# Replacements in a minibinder against a Stackebrandtia ankyrin

A tryptophan on a loop, with a leucine and several aspartates nearby, marks this site on an ankyrin from Stackebrandtia nassauensis. The binder is a helical protein of 83 residues. Nothing here is measured: the structures and all effects on binding come from computation.

Target sequence: MSSEEQAELDERLFTAVNDDDVDAAKALVKQGANVNALDDRHDTPWLVTGVTGSVDMLEALLPGEPDVTIRNRFGGTSLIPACERGHADYVAAVLERTDVDVDHVNDLGWTGLLEAVVLGDGSDPYQEIVASLIYHDADVNLADADGVTPLAHARQRGQDTVAKLLTEAGARE

Starting binder: MKPFTPKEARKFARRANDKEAIYFAKMMPFVEEYFGKEFADKAKEILRENDPETARKKIEELFSEYGLTFPEDLEKMRDELGN

Computed backbone of the complex, before any changes:
């Protein structure tokens, strides 16, 4: 396959992923489209799944052997935007199906757990995300770069259920 | 004007409960590229000089000054940047 043919496949895969066209993505992966292809913004088809929260697209791209260590422009993996955006089913799926680092720290100095607390609202999806992270052995005491813990952030924001989940898992301020 | 730093974003986030304003502060490294230098310089000043509740109102006014709507046009930016 020529480099031009590969680039066309990869571009079509990006389009399918951005459009959440799961059937097209499956077909393109079978044709050899690269799930790890970097665009101008340091995104990949795989990384986009964390932004959209599409579990079906996650499943469609897995046969293409995604590299879960590739970082976007923000220094994040697919886990971090999913935590921030409240994509609870995606967070559970990516932690179950891949070896993505549950405690990965982005360029702001935040983990997925910190993003879920700081940018979440303590509602049911964020409670589920916190529970999933805990279930997959997230370090509940891993503080931001200024030493503020997830529990301290949750208490500051009045997220009582999230704070309870964290304390039951051994979190401290 | 000096670039808005990750430390400044974290400081704003600790003082605020408004997730849209916190997210705007988080995205400041990309605001100049997307909205231009004049917009970015005004945004930095707003975030540095105001409490979070006042900053939210001034961010809304800044967006409106440029024919934009907060948070809708912020959401367009995040979709285009993939975060």

Each candidate is built on the best design so far, the template, and compared with it. Replacements are always in the binder.

## N83W

The binder's last residue, N83, rests against target F74 and makes a backbone hydrogen bond to target R85. With tryptophan, the candidate ranks lower. W83 keeps both contacts and reaches target N72, while binder R10 loses its packing with target L108. The bulky ring may shift the binder slightly.

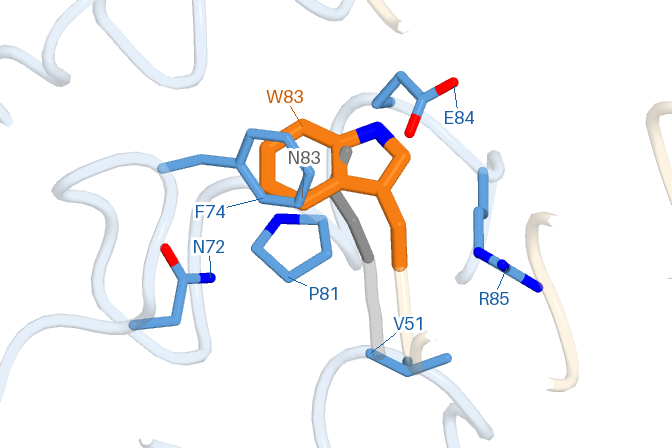
N83W near target N72, F74 and R85, with the old side chain gray, the new one orange and target residues blue. Here and below, any dashes link polar atoms that lie close in one sampled model; a bond that most other predictions lack is treated as absent in the text.

## R10V

R10, in helix 1, lies against target L108 and W110, hydrogen-bonds to the L108 backbone and forms a salt bridge with D146. Valine leaves predicted affinity about level, so the template stays. V10 touches target W110 and D144 through D146, and binder K7 and K11 now meet D146, perhaps offsetting the lost polar bonds.

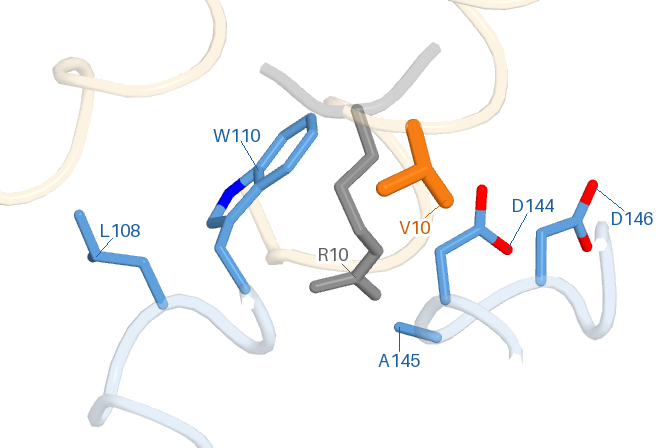
R10V beside target L108, W110 and D146.

## A13S/R78Q/L81M

A13, in helix 1, sits against target W110, its backbone bonded to R157. In helix 5, R78 pairs with target E84 and L81 touches target F74. The candidate scores far below the template. It has no reliable modelled placement, and the loss cannot be assigned to one replacement.

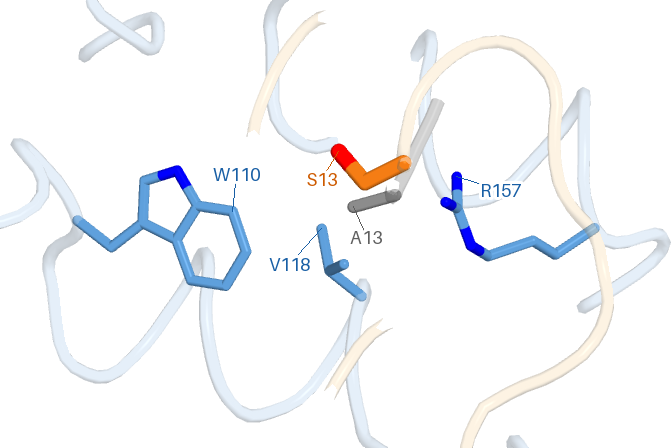
A13S with target W110, V118 and R157.

## A16S

A16, in the loop after helix 1, only grazes target Q156 and R157. Computed binding goes up with serine, and this becomes the template. S16 still just brushes R157, while binder R10 adds packing against target D146. A hydroxyl might steady the loop, but the contacts do little to explain the gain.

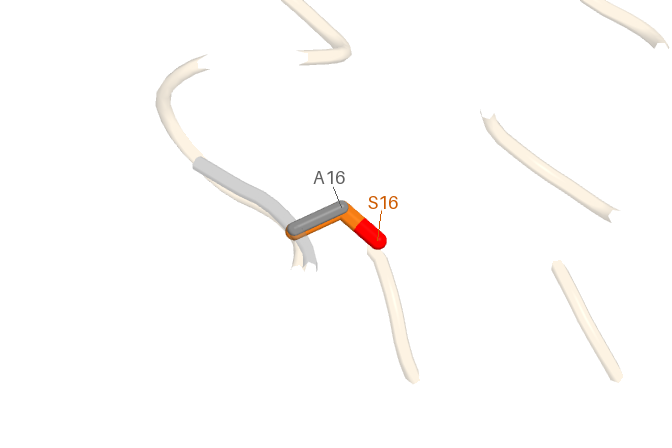
A16S, with no target residue close enough to draw.

## K2E

K2, near the binder's N-terminus, has no lasting contact with the target. The candidate ranks about the same and is not kept. E2 is equally detached, which probably explains why reversing the charge matters so little.

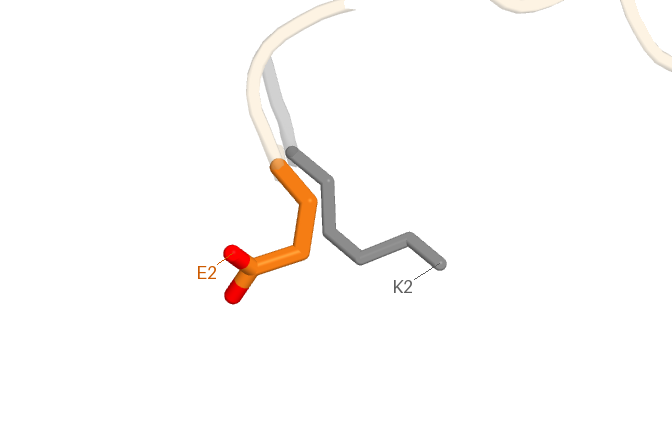
K2E, with no target residue within drawing range.

## E33P/E80R/L81F

E33, in helix 2, forms a salt bridge with target R73, E80 makes a backbone hydrogen bond to target R41, and L81 meets target F74. This candidate is expected to be a weaker binder. P33 loses the bridge, R80 hardly reaches R41, and F81 trades F74 for a backbone bond to R73. Binder D79 also loses its bridge to target R85. Lost charge pairs or a proline-strained helix could contribute.

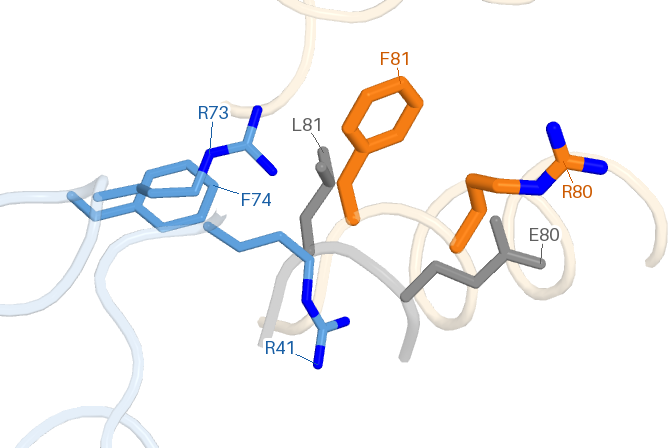
L81F and E80R near target R41, R73 and F74.

## F30S

F30, in helix 2, lies against target R73 and F74. Predicted affinity is lower with serine. S30 scarcely reaches F74, and the neighboring bridge from binder E33 to R73 disappears. The ring probably supplies nonpolar cover that a small polar side chain cannot.

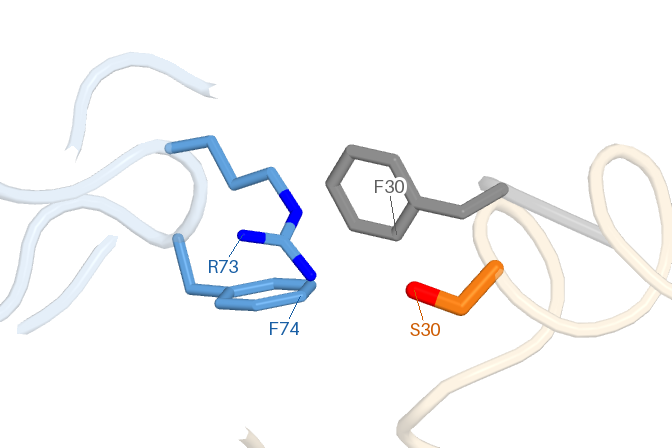
F30S opposite target R73 and F74.

## K19S

K19, in helix 2, leans on target L119. The serine candidate scores below the template. S19 still touches L119, while binder R10 shifts from target L108 toward A145. Lysine's long carbon chain may cover the leucine better, though the contacts leave this unsettled.

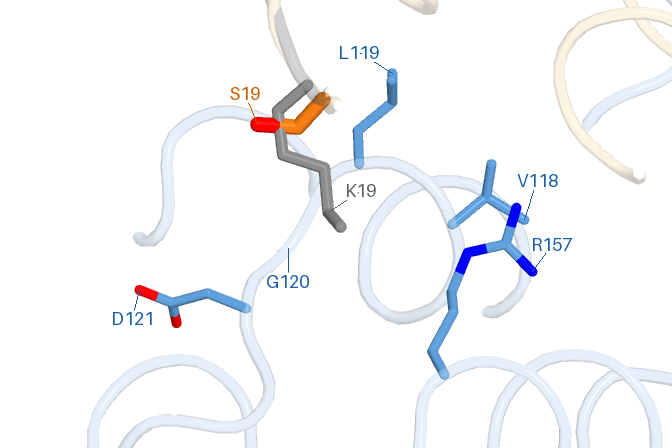
K19S near target V118, L119 and D121.

## R10K/K19E/I22L

R10 spans target L108, W110 and D146, K19 meets target L119, and I22, in helix 2, touches target V118 and L119. Computed binding goes down sharply, and no dependable bound arrangement emerges. Glutamate may be unwelcome on this acidic target, but the replacements are not separated.

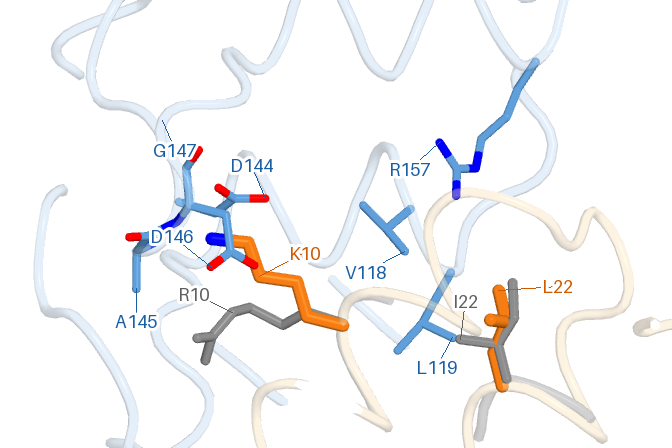
R10K and I22L laid onto the template's pose, with target V118, L119 and D146.

## I22V/K26R/E33Y

Along helix 2, I22 contacts target V118 and L119, K26 rests on target L108 and pairs with E115, and E33 pairs with target R73. The candidate ranks far lower. Its position on the target is too uncertain to read contacts, so the cause stays open, conservative as the first two replacements look.

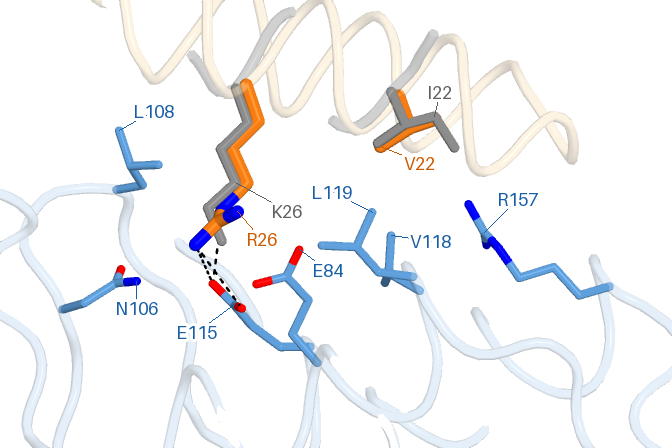
K26R and I22V among target L108, E115, V118 and L119.

## Y23Q

Y23, in helix 2, makes only glancing contact with target E84 and L119 in the template. With glutamine, predicted affinity is much higher, and the replacement is carried forward. Q23 hydrogen-bonds to E84, and binder K19 gains a hydrogen bond to target Y126. A flexible amide seems to suit the carboxylate better than a bulky, loosely seated ring.

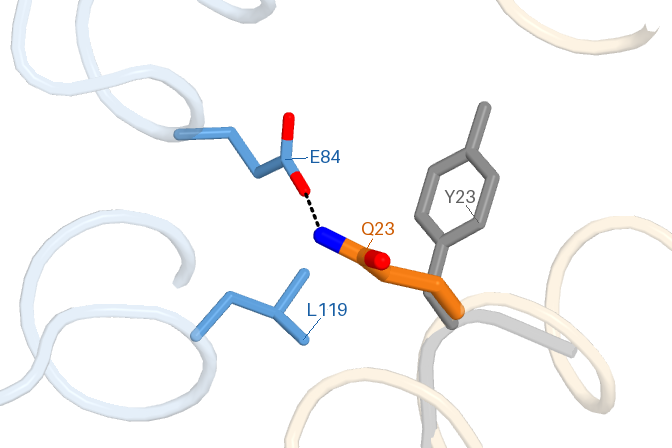
Y23Q beside target E84 and L119.

## K57E/P71D/M77L

K57 in helix 4 and P71 and M77 in helix 5 all lack steady contact with the target. Computed binding is essentially unchanged, and the template stands. The new residues also stay off the interface, and binder K26's added contacts with target F74 and E84 bring no evident benefit.

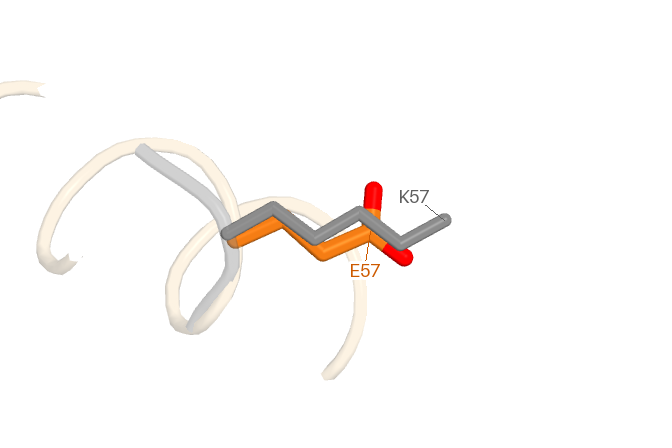
K57E, with no target residue near enough to show.

## E38D

E38, in helix 3, does not engage the target. The candidate scores level with the template and is set aside. D38 keeps the charge and likewise finds no partner, so shortening it probably goes unnoticed at the interface.

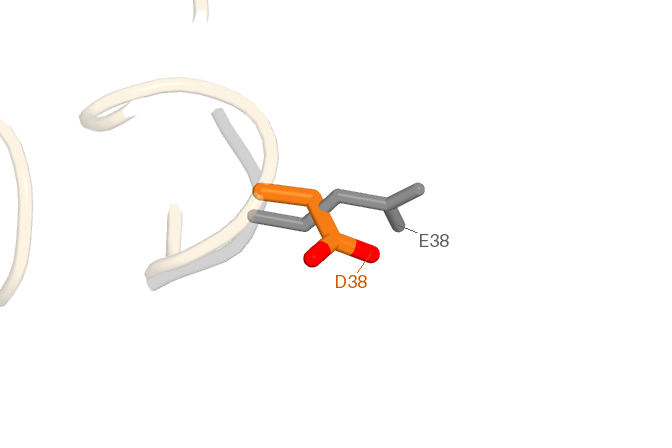
E38D, with no target residue in drawing range.

## A9L/K57E/P71D

A9, in helix 1, just skims target L108, while K57 and P71 are off the interface. The candidate ranks higher, and all three replacements enter the template. L9 nestles against target L108 and W110, as binder P6 and R10 give up their packing with L108. Leucine on this nonpolar patch is the likeliest cause, since E57 and D71 still touch nothing and made no difference alongside M77L, but A9L is not tested alone.

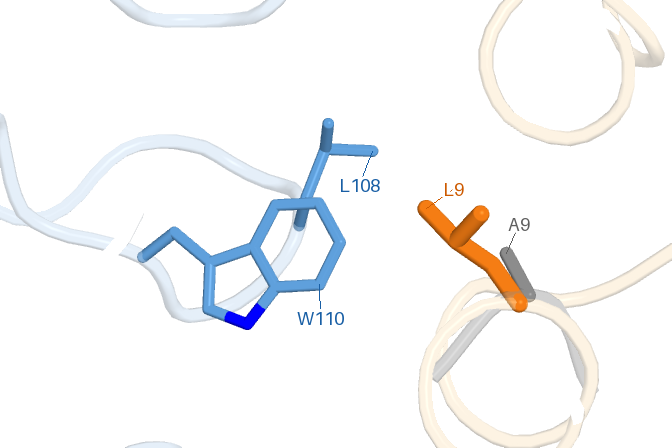
A9L with target L108 and W110.

## E33D/R78Y/L81G

E33 pairs with target R73, R78 pairs with target E84 close to the like-charged R85, and L81 lies against target R73 and F74. Predicted affinity hardly moves, and the template is retained. D33 loses its bridge and G81 leaves R73 and F74, but Y78 hydrogen-bonds to E84 and lies along E84 and R85. Binder G82 adds a backbone bond to target D43. Gains and losses may cancel.

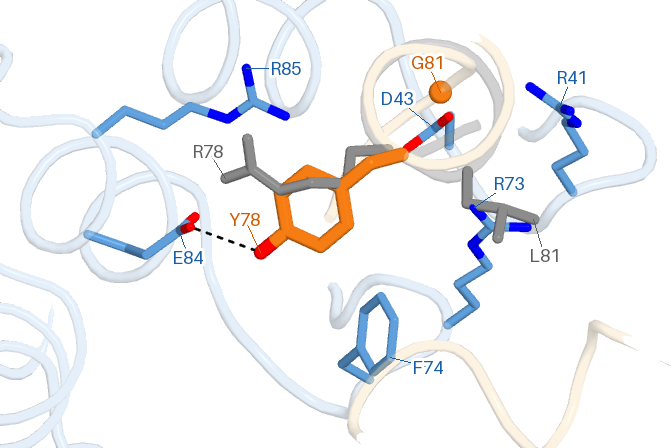
R78Y and L81G near target D43, R73, F74, E84 and R85.

## A13L

A13 sits against target W110, with its backbone bonded to R157. The leucine candidate is expected to be a much weaker binder. L13 touches W110 and V118, and its backbone bond moves to target Q156. Binder R10 loses both W110 and its bond to the L108 backbone, suggesting that the larger side chain pushes helix 1 out of place.

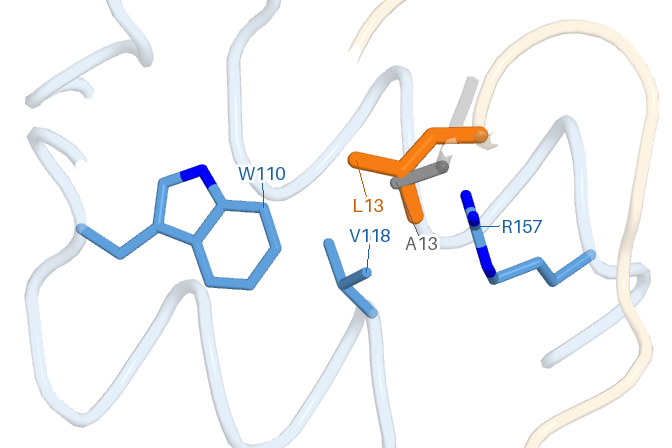
A13L among target W110, V118 and R157.

## R10L/E75R/R78N

R10 bonds to the target's L108 backbone and D146, while in helix 5 E75 pairs with target R85 and R78 with target E84. Computed binding goes down steeply. L10 keeps only W110, and binder L9 and A13 lose their packing there. R75 pairs with E84 but sits near the positive R85, and N78 makes only a backbone bond to R85. Since valine was tolerated at position 10 earlier, losing that arginine may not be the whole explanation.

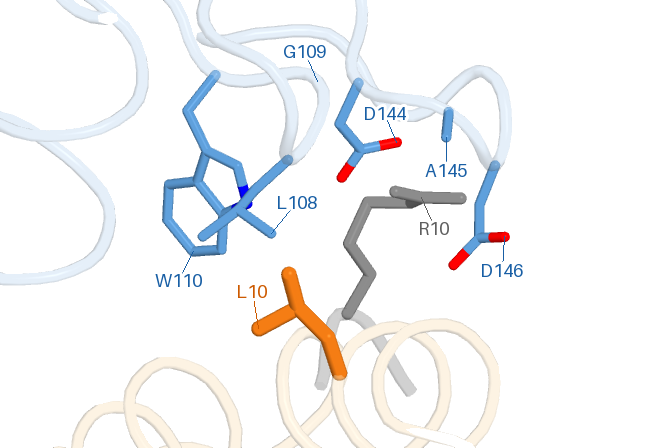
R10L near target L108, W110 and D146.

## The resulting design

The best design carries A9L/A16S/Y23Q/K57E/P71D. It ranks far higher than the starting binder, and its interface is predicted with confidence.

Final binder: MKPFTPKELRKFARRSNDKEAIQFAKMMPFVEEYFGKEFADKAKEILRENDPETAREKIEELFSEYGLTFDEDLEKMRDELGN

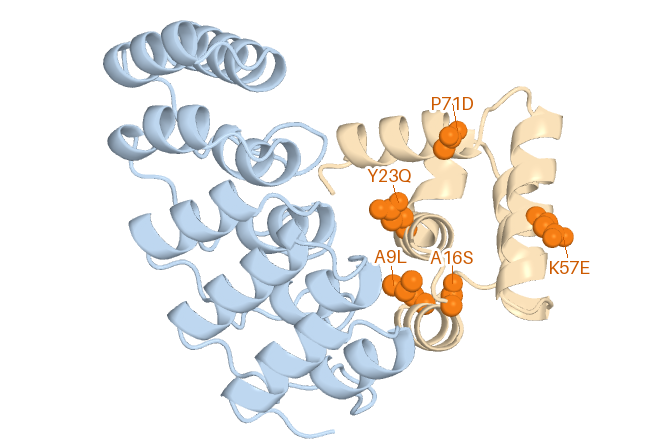
The final complex, with the target pale blue, the binder pale orange and side chains that differ from the start as orange spheres.

## What the predictions favor on this target

Binder helix 1 covers target L108 and W110. The predictions favor a small alanine at position 13 and, probably, leucine at 9. Binder K7, R10 and R14 pair with target D146, although valine can stand in at 10. In the following loop, serine is preferred to alanine at 16.

In helix 2, the clearest preference is glutamine at 23, hydrogen-bonding to target E84. Lysine at 19 does better than serine beside target L119, as does phenylalanine at 30 against target R73 and F74. Binder I22 on target L119 and K26 paired with target E115 are prudent to keep, though neither is changed alone.

Helix 5 offers E75 and D79 to target R85, R78 to target E84 and L81 to target F74, but it can be rearranged at little predicted cost in at least one way. Replacements away from the interface show little effect. The predictions argue against extra bulk at 13 or 83 and against trimming 19 or 30 to serine. They also suggest caution in changing several contact residues at once, which usually lowers computed binding here.